# Design review: a minibinder for coconut 14-3-3-like protein GF14 kappa

Target, putative 14-3-3-like protein GF14 kappa from Cocos nucifera (possibly one domain of it): MSSFVPYHMEFEEPLTREEYVFLAKLSERAERYDEMAGFVDKMVLETSSLGELTAEERNLLSTAYKSLVCSPRDAWQFLSSIEKREGRWNEDHAALIKAYRARLEADIASICGRILGLLDSHLNPSACSIDSKVFFLKMKGDYHRYLAEFKVGEERKKAIEDAMAAYKEAEVVPIL

Starting binder, 67 residues: MTDKERAKKLASFAKIASDILANGDLTDEEDERIFDAVLLAADQYDYAKENNEPVDFTEAVKLLQGR

This is the structural model for those sequences.
Amino acid sequence: MSSFVPYHMEFEEPLTREEYVFLAKLSERAERYDEMAGFVDKMVLETSSLGELTAEERNLLSTAYKSLVCSPRDAWQFLSSIEKREGRWNEDHAALIKAYRARLEADIASICGRILGLLDSHLNPSACSIDSKVFFLKMKGDYHRYLAEFKVGEERKKAIEDAMAAYKEAEVVPIL
Amino acid sequence: MTDKERAKKLASFAKIASDILANGDLTDEEDERIFDAVLLAADQYDYAKENNEPVDFTEAVKLLQGR
Repeated sequence: MSSFVPYHMEFEEPLTREEYVFLAKLSERAERYDEMAGFVDKMVLETSSLGELTAEERNLLSTAYKSLVCSPRDAWQFLSSIEKREGRWNEDHAALIKAYRARLEADIASICGRILGLLDSHLNPSACSIDSKVFFLKMKGDYHRYLAEFKVGEERKKAIEDAMAAYKEAEVVPIL
Repeated sequence: MTDKERAKKLASFAKIASDILANGDLTDEEDERIFDAVLLAADQYDYAKENNEPVDFTEAVKLLQGR
């Protein structure tokens, strides 16, 4: 019912795979990466059963999620460097930096969980070609690696082990 | 070098790192060095792919070896 005012801002669903690809490309050119990832998500969730992603579609997926995760990763690195150099001089500022880093860590974890979920539920199960299987295993390793960049202790060890397992599996793709 | 060839080299590096962690009685500091080597190798993969170059794991191997 609530489609009166912003109705023209929503797309008619379901769209075809080709329409999602077009919108992903358009949103990439517009530098609208949250929207780009949304179009790619829907493409995967709604159409992956029609066949594995093409090389172009895999690259759109990779670009969308890399673009989403780069900003909070860069911010996290910056805050970590500031904390190491200046956090000892002002405890109130150190606490604020730590709280802000925790927010960035949550953002990174959310993005990683989102793409790792798609990889496990749709992308790896539907991959048939060696190129697709290798591509998605490398991606799986990468998003576990991004988790490991800020995790500590046993969580970091787990994330590194998961990244290494995914990277190693890319060499022996037939097991998938 | 193709993306598949780069990925296989990263897989080989990851296997070596995994074997070191599994077979060694490493200190926490040594574990962290191996973790950092894996992260560096994956970064070097990304660099090579972006520049359409072969992977160069020289610095990651040095880190893996403790040099």

The site lay on the target's helices. Its nonpolar residues Ile160, Met164 and Tyr167 sat among basic ones, including Lys66, Lys138, Arg145, Arg156, Lys157 and Lys168, and acidic ones, including Asp142, Glu149 and Glu171. The binder met this surface with its helices 1 and 2.

All structures were computer models, so every effect on binding is a prediction, not a measurement. Each mutant was built on and compared with the template, meaning the best design up to that point.

## 1. Lys15Leu

Binder Lys15, on helix 1, lay against target Lys168. The Lys15Leu mutant probably bound the target worse, and the starting design remained the template.

Leucine kept that contact and also reached target Glu171, so lost contact did not explain the result. Lysine's positive charge may have suited the neighborhood of that glutamate better than a hydrocarbon did.

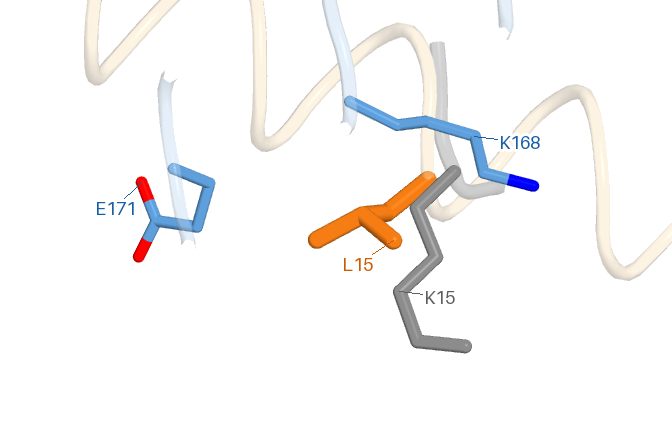
Lys15Leu beside target Lys168 and Glu171, with the old side chain gray, the new one orange and target residues blue. In every panel, a dashed line is a polar contact in that particular model; the text counts only contacts that most of the models share.

## 2. Phe35Ile

Binder Phe35, on helix 2, rested on target Arg156, Lys157 and Ile160. Phe35Ile was predicted to favor complex formation, and the mutant became the template.

Isoleucine touched the same residues. Around it, binder Asp31 gained a salt bridge to target Lys157, binder Val38 reached target Ile160, and binder Leu21 moved from target Met164 to Lys157. The smaller side chain plausibly let helix 2 settle closer while still covering this nonpolar patch.

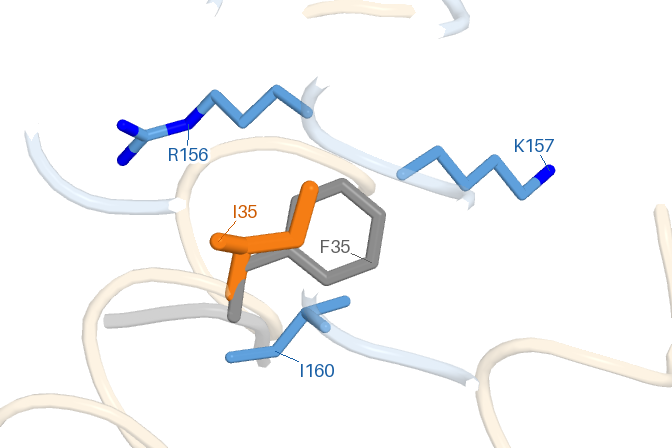
Phe35Ile with target Arg156, Lys157 and Ile160.

## 3. Ala11Asn and Glu50Met

Binder Ala11, on helix 1, touched target Glu171, while Glu50, on helix 2, formed a salt bridge with target Lys66. Together the swaps likely made a far looser binder than the template, and they were dropped.

Asn11 touched target Tyr167 as well as Glu171, but Met50 found no lasting partner. Binder Ser18 lost its hold on target Lys168, hydrogen bond included, and binder Lys49 came near the like charge of target Lys138. Either crowding at position 11 or the lost negative charge at 50 could have been responsible.

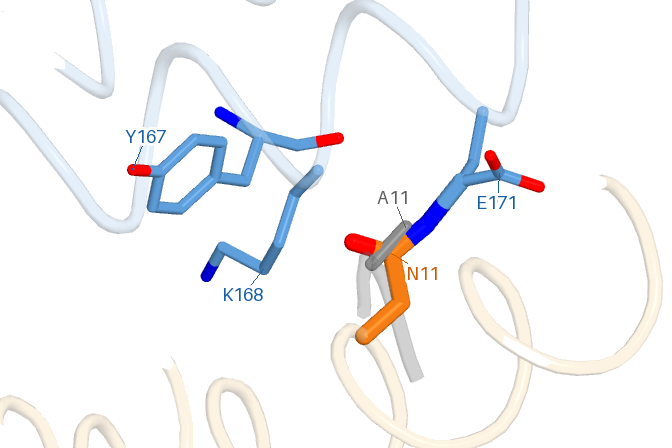
Ala11Asn with target Tyr167, Lys168 and Glu171.

## 4. Ala17Leu and Tyr45Trp

Binder Ala17, on helix 1, only grazed target Met164, and Tyr45, on helix 2, leaned on target Lys138. The double mutant probably bound much worse, so the template stayed.

Leu17 still only grazed Met164, and Trp45 still leaned on Lys138, leaving the drop unexplained by contacts. Both swaps added bulk without finding new partners, and either may have strained the binder's own packing.

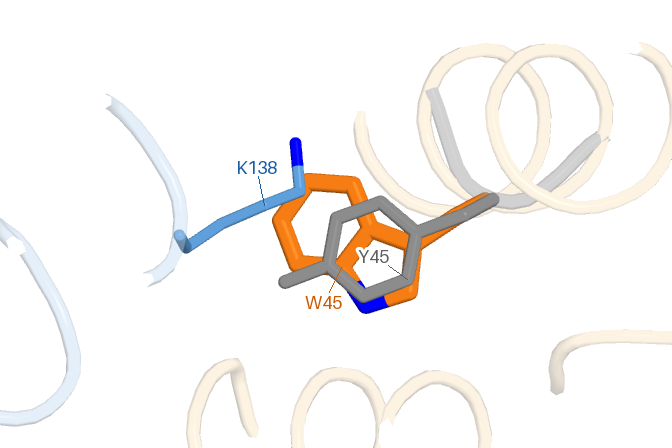
Tyr45Trp with target Lys138.

## 5. Lys8Arg and Asp46Arg

Binder Lys8, on helix 1, brushed target Glu171. Asp46, on helix 2, formed salt bridges with target Lys138 and Arg145, close to the like-charged Asp142. The pair was predicted to strongly disfavor complex formation and was discarded.

The mutant could not be placed reliably on the target. Lys8Arg conserved charge, whereas Asp46Arg reversed it beside basic residues. That made the latter the likelier cause, although it was never tested alone.

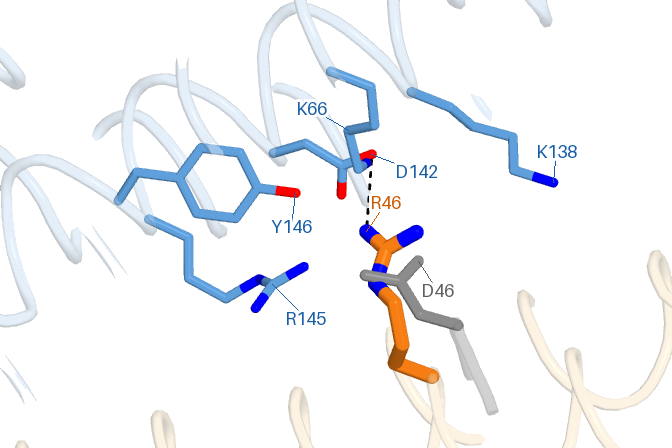
Asp46Arg with target Lys66, Lys138, Asp142, Arg145 and Tyr146.

## 6. Ala14Arg and Ile35Phe

Binder Ala14, on helix 1, sat against target Met164, and Ile35 covered target Arg156, Lys157 and Ile160. These swaps were expected to loosen binding greatly, and neither was kept.

No trustworthy binding arrangement emerged. Phenylalanine at 35 undid the earlier gain, but the starting design had docked with it. Suspicion therefore fell mainly on Arg14, a long, charged residue where a methyl group had met a nonpolar surface.

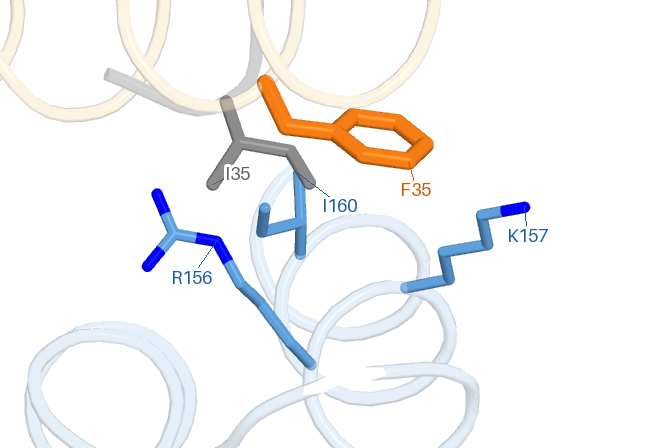
Ile35Phe with target Arg156, Lys157 and Ile160.

## 7. Lys15Trp and Glu32Ala

Binder Lys15 lay along target Lys168, and Glu32, on helix 2, formed a salt bridge with target Arg156. This mutant probably bound far worse, leaving the template unchanged.

Trp15 kept the Lys168 contact and hydrogen-bonded to target Glu171. Ala32 made no persistent contact, and binder Leu21 left target Lys157. The lost salt bridge was a plausible cost, but replacing Lys15 had already been unfavorable alone, so both swaps may have contributed.

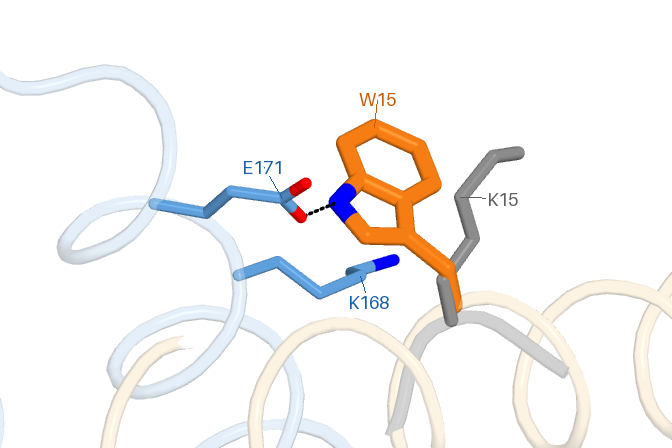
Lys15Trp with target Lys168 and Glu171.

## 8. Ala42Arg

Binder Ala42, midway along helix 2, nestled against target Arg145 and Tyr167. Ala42Arg likely disfavored complex formation by a wide margin and was set aside.

The modeled complex was too uncertain to give contacts. Arginine presumably overfilled a space suited to alanine and brought positive charge up against Arg145.

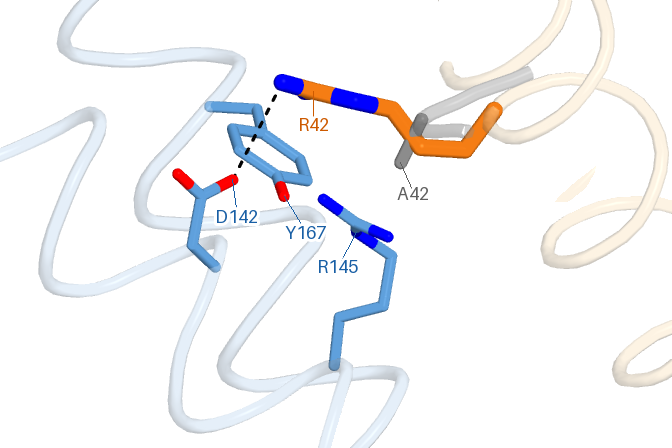
Ala42Arg with target Asp142, Arg145 and Tyr167.

## 9. Ala42Lys

The same binder alanine, against target Arg145 and Tyr167, was swapped for lysine. Ala42Lys likely made the binder much looser than the template, which was retained.

Again there was no dependable docking. Lysine is slimmer than arginine but also long and positive, and nearby target Asp142 apparently compensated for neither. These mutants could not separate the effects of size and charge.

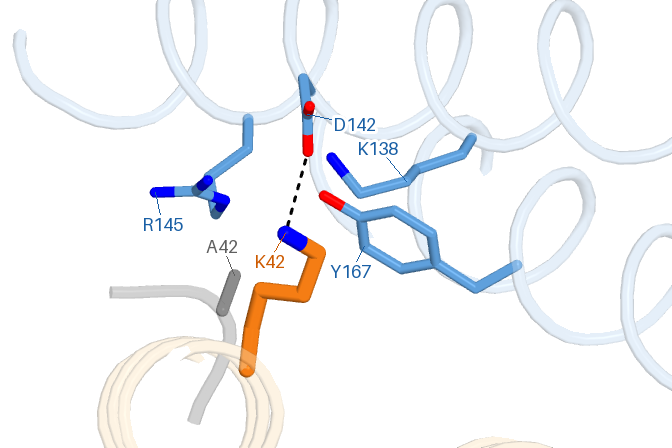
Ala42Lys with target Lys138, Asp142, Arg145 and Tyr167.

## 10. Leu39Gln and Glu50Asp

Binder Leu39, on helix 2, touched target Arg145, Glu149 and Ile160, while Glu50 paired with target Lys66. The mutant probably bound about as well as the template and did not replace it.

The binder shifted on the target. Gln39 kept only Arg145, and Asp50 had no steady partner. Binder Ala14, Ser18 and Leu21 lost their packing against target Met164, Lys168 and Lys157, respectively. Binder Lys4 gained contact with target Ile130 and Glu171, though binder Asp3 approached the like-charged target Asp131. The new contacts may have offset the losses.

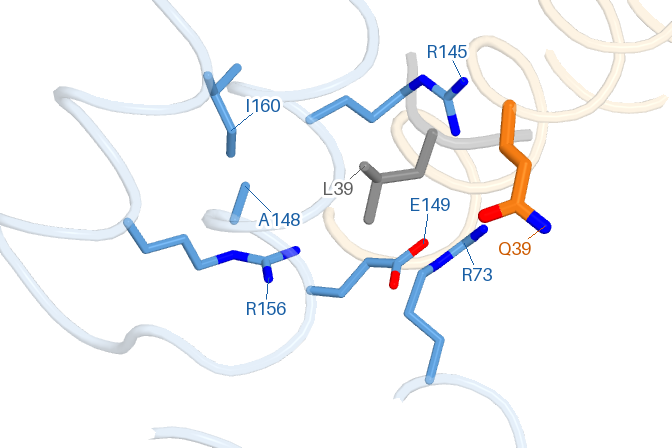
Leu39Gln with target Arg73, Arg145, Ala148, Glu149, Arg156 and Ile160.

## 11. Ser18Arg and Asp31Glu

Binder Ser18, on helix 1, touched target Met164 and Lys168 and hydrogen-bonded to the latter. Asp31, on helix 2, formed a salt bridge with target Lys157. The swaps were predicted to disfavor the complex heavily and were not carried forward.

Glu31 preserved the salt bridge, although binder Leu21 lost Lys157. Arg18 still touched Met164 but traded the hydrogen bond for a positive charge near Lys168, which seemed the more likely source of the penalty.

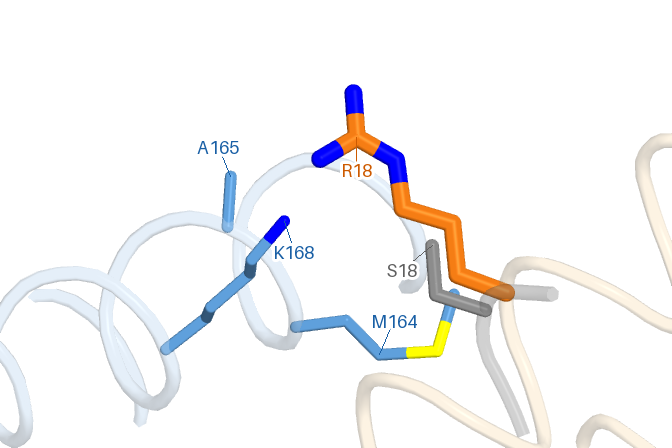
Ser18Arg with target Met164, Ala165 and Lys168.

## 12. Tyr45Leu and Glu50Asp

Binder Tyr45 rested on target Lys138, and Glu50 paired with target Lys66. In the prediction, the swaps made the binder neither tighter nor looser, so the template stood.

Leu45 only skimmed Lys138, while Asp50 this time kept the salt bridge. Binder Lys4 gained a salt bridge to target Asp131, and binder Leu21 lost target Lys157. Close aromatic packing at position 45 appeared dispensable.

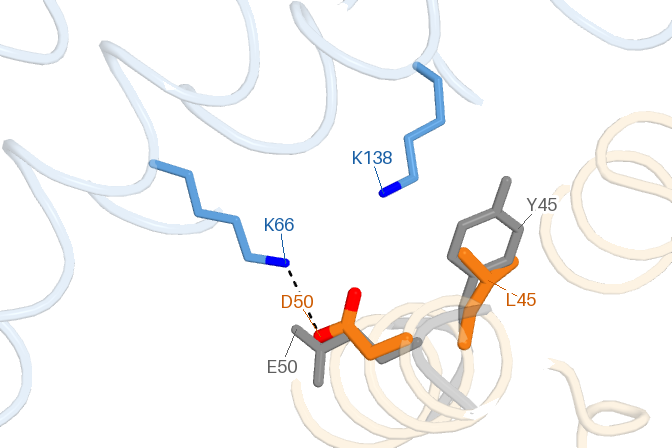
Tyr45Leu and Glu50Asp with target Lys66 and Lys138.

## 13. Leu10Asp

Binder Leu10, on helix 1, lay against target Tyr167. The Leu10Asp mutant probably bound far worse and was discarded.

Its position on the target could not be modeled with confidence. Aspartate presumably removed the hydrophobic cover from the tyrosine ring and put a charge where shedding water would be costly.

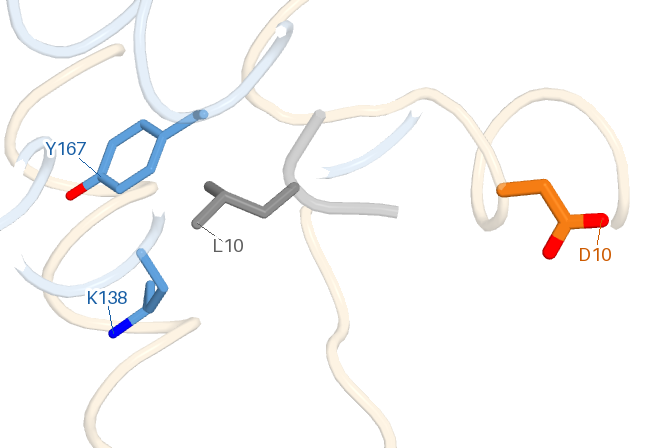
Leu10Asp with target Lys138 and Tyr167, the mutant overlaid on the template's pose.

## 14. Ile35Lys and Glu50Asp

Binder Ile35 sat on target Arg156, Lys157 and Ile160, and Glu50 paired with target Lys66. These swaps likely disfavored complex formation, and the template was kept.

Lys35 touched target Ile160 and Met164 but left Arg156 and Lys157, while Asp50 held its salt bridge. Binder Ala14 and Ser18 lost Met164, and binder Leu21 lost Lys157. Binder Lys4 paired with target Asp131, and binder Lys8 reached target Ile175 and hydrogen-bonded to the backbone of Glu171. Glu50Asp had appeared in mutants with no net predicted change, so repulsion between Lys35 and its basic neighbors was the likelier explanation.

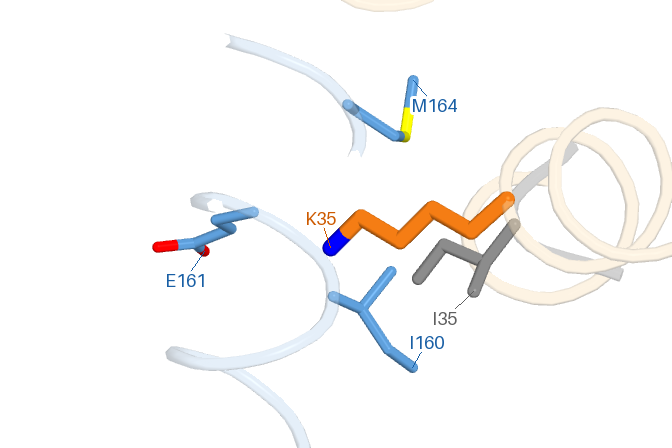
Ile35Lys with target Ile160, Glu161 and Met164, the template overlaid on the new pose.

## 15. Ala7Leu and Tyr45His

Binder Ala7, early in helix 1, had no stable contact with the target, and Tyr45 lay against target Lys138. The pair was predicted to make a tighter binder, and this mutant became the template.

Leu7 lightly touched target Val134, Lys138 and Ala170, while His45 only brushed Lys138. Binder Ser18 no longer packed against target Lys168, though their hydrogen bond remained, and binder Leu21 lost target Lys157. Leucine may have extended the nonpolar interface, but such faint contacts explained little, and neither swap was tested alone.

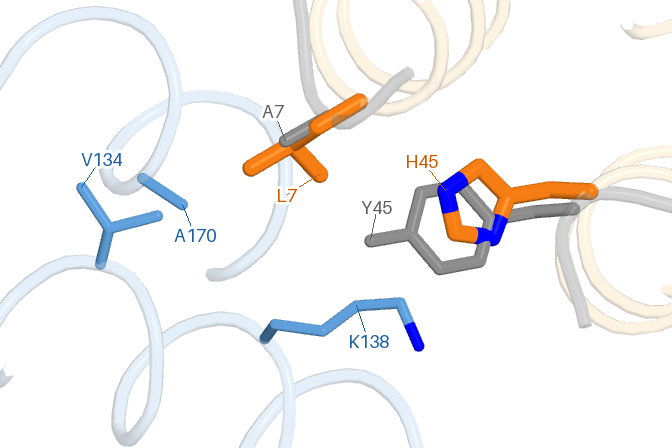
Ala7Leu and Tyr45His with target Val134, Lys138 and Ala170.

## The best design and what the predictions favored

The best design carried Ala7Leu, Phe35Ile and Tyr45His. It was predicted to bind far better than the starting design, with a confidently modeled interface.

Final binder: MTDKERLKKLASFAKIASDILANGDLTDEEDERIIDAVLLAADQHDYAKENNEPVDFTEAVKLLQGR

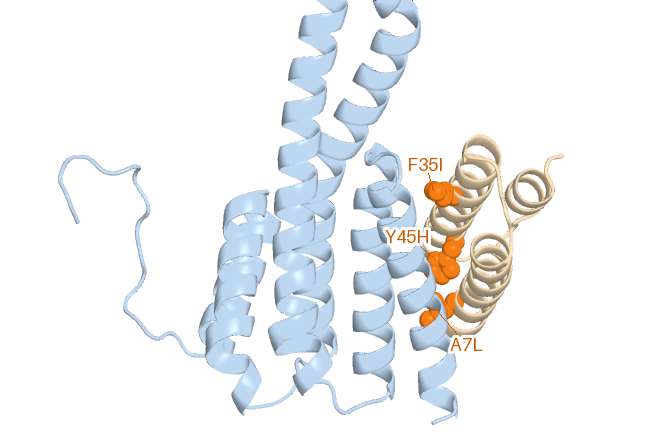
The final complex, with the target pale blue, the binder pale orange and side chains that differ from the start shown as orange spheres.

The predictions favored a close-fitting nonpolar center over target Ile160, Met164 and Tyr167. Binder Leu10, Ile35, Val38 and Leu39 supplied the hydrophobic cover, with small alanines at 11, 14 and 42. Isoleucine outperformed phenylalanine at 35, while position 39 tolerated glutamine in a shifted pose.

Around that center, the models favored acids facing the target's basic residues. Binder Asp31 paired with Lys157, Glu32 and Asp36 with Arg156, Asp43 with Arg145, Asp46 with Lys138 and Arg145, and Glu50 with Lys66. Binder Lys15 and the small, hydrogen-bonding Ser18 were best left beside target Lys168, and Leu7 and His45 were favored as a pair.

The clearest things to avoid, each predicted from a single swap, were aspartate at binder position 10, arginine or lysine at 42 and leucine at 15. Paired swaps also argued, less directly, against positive charge at 14, 18, 35 and 46, against removing the acids at 32 and 50, and against extra bulk at 11, 17 and 45.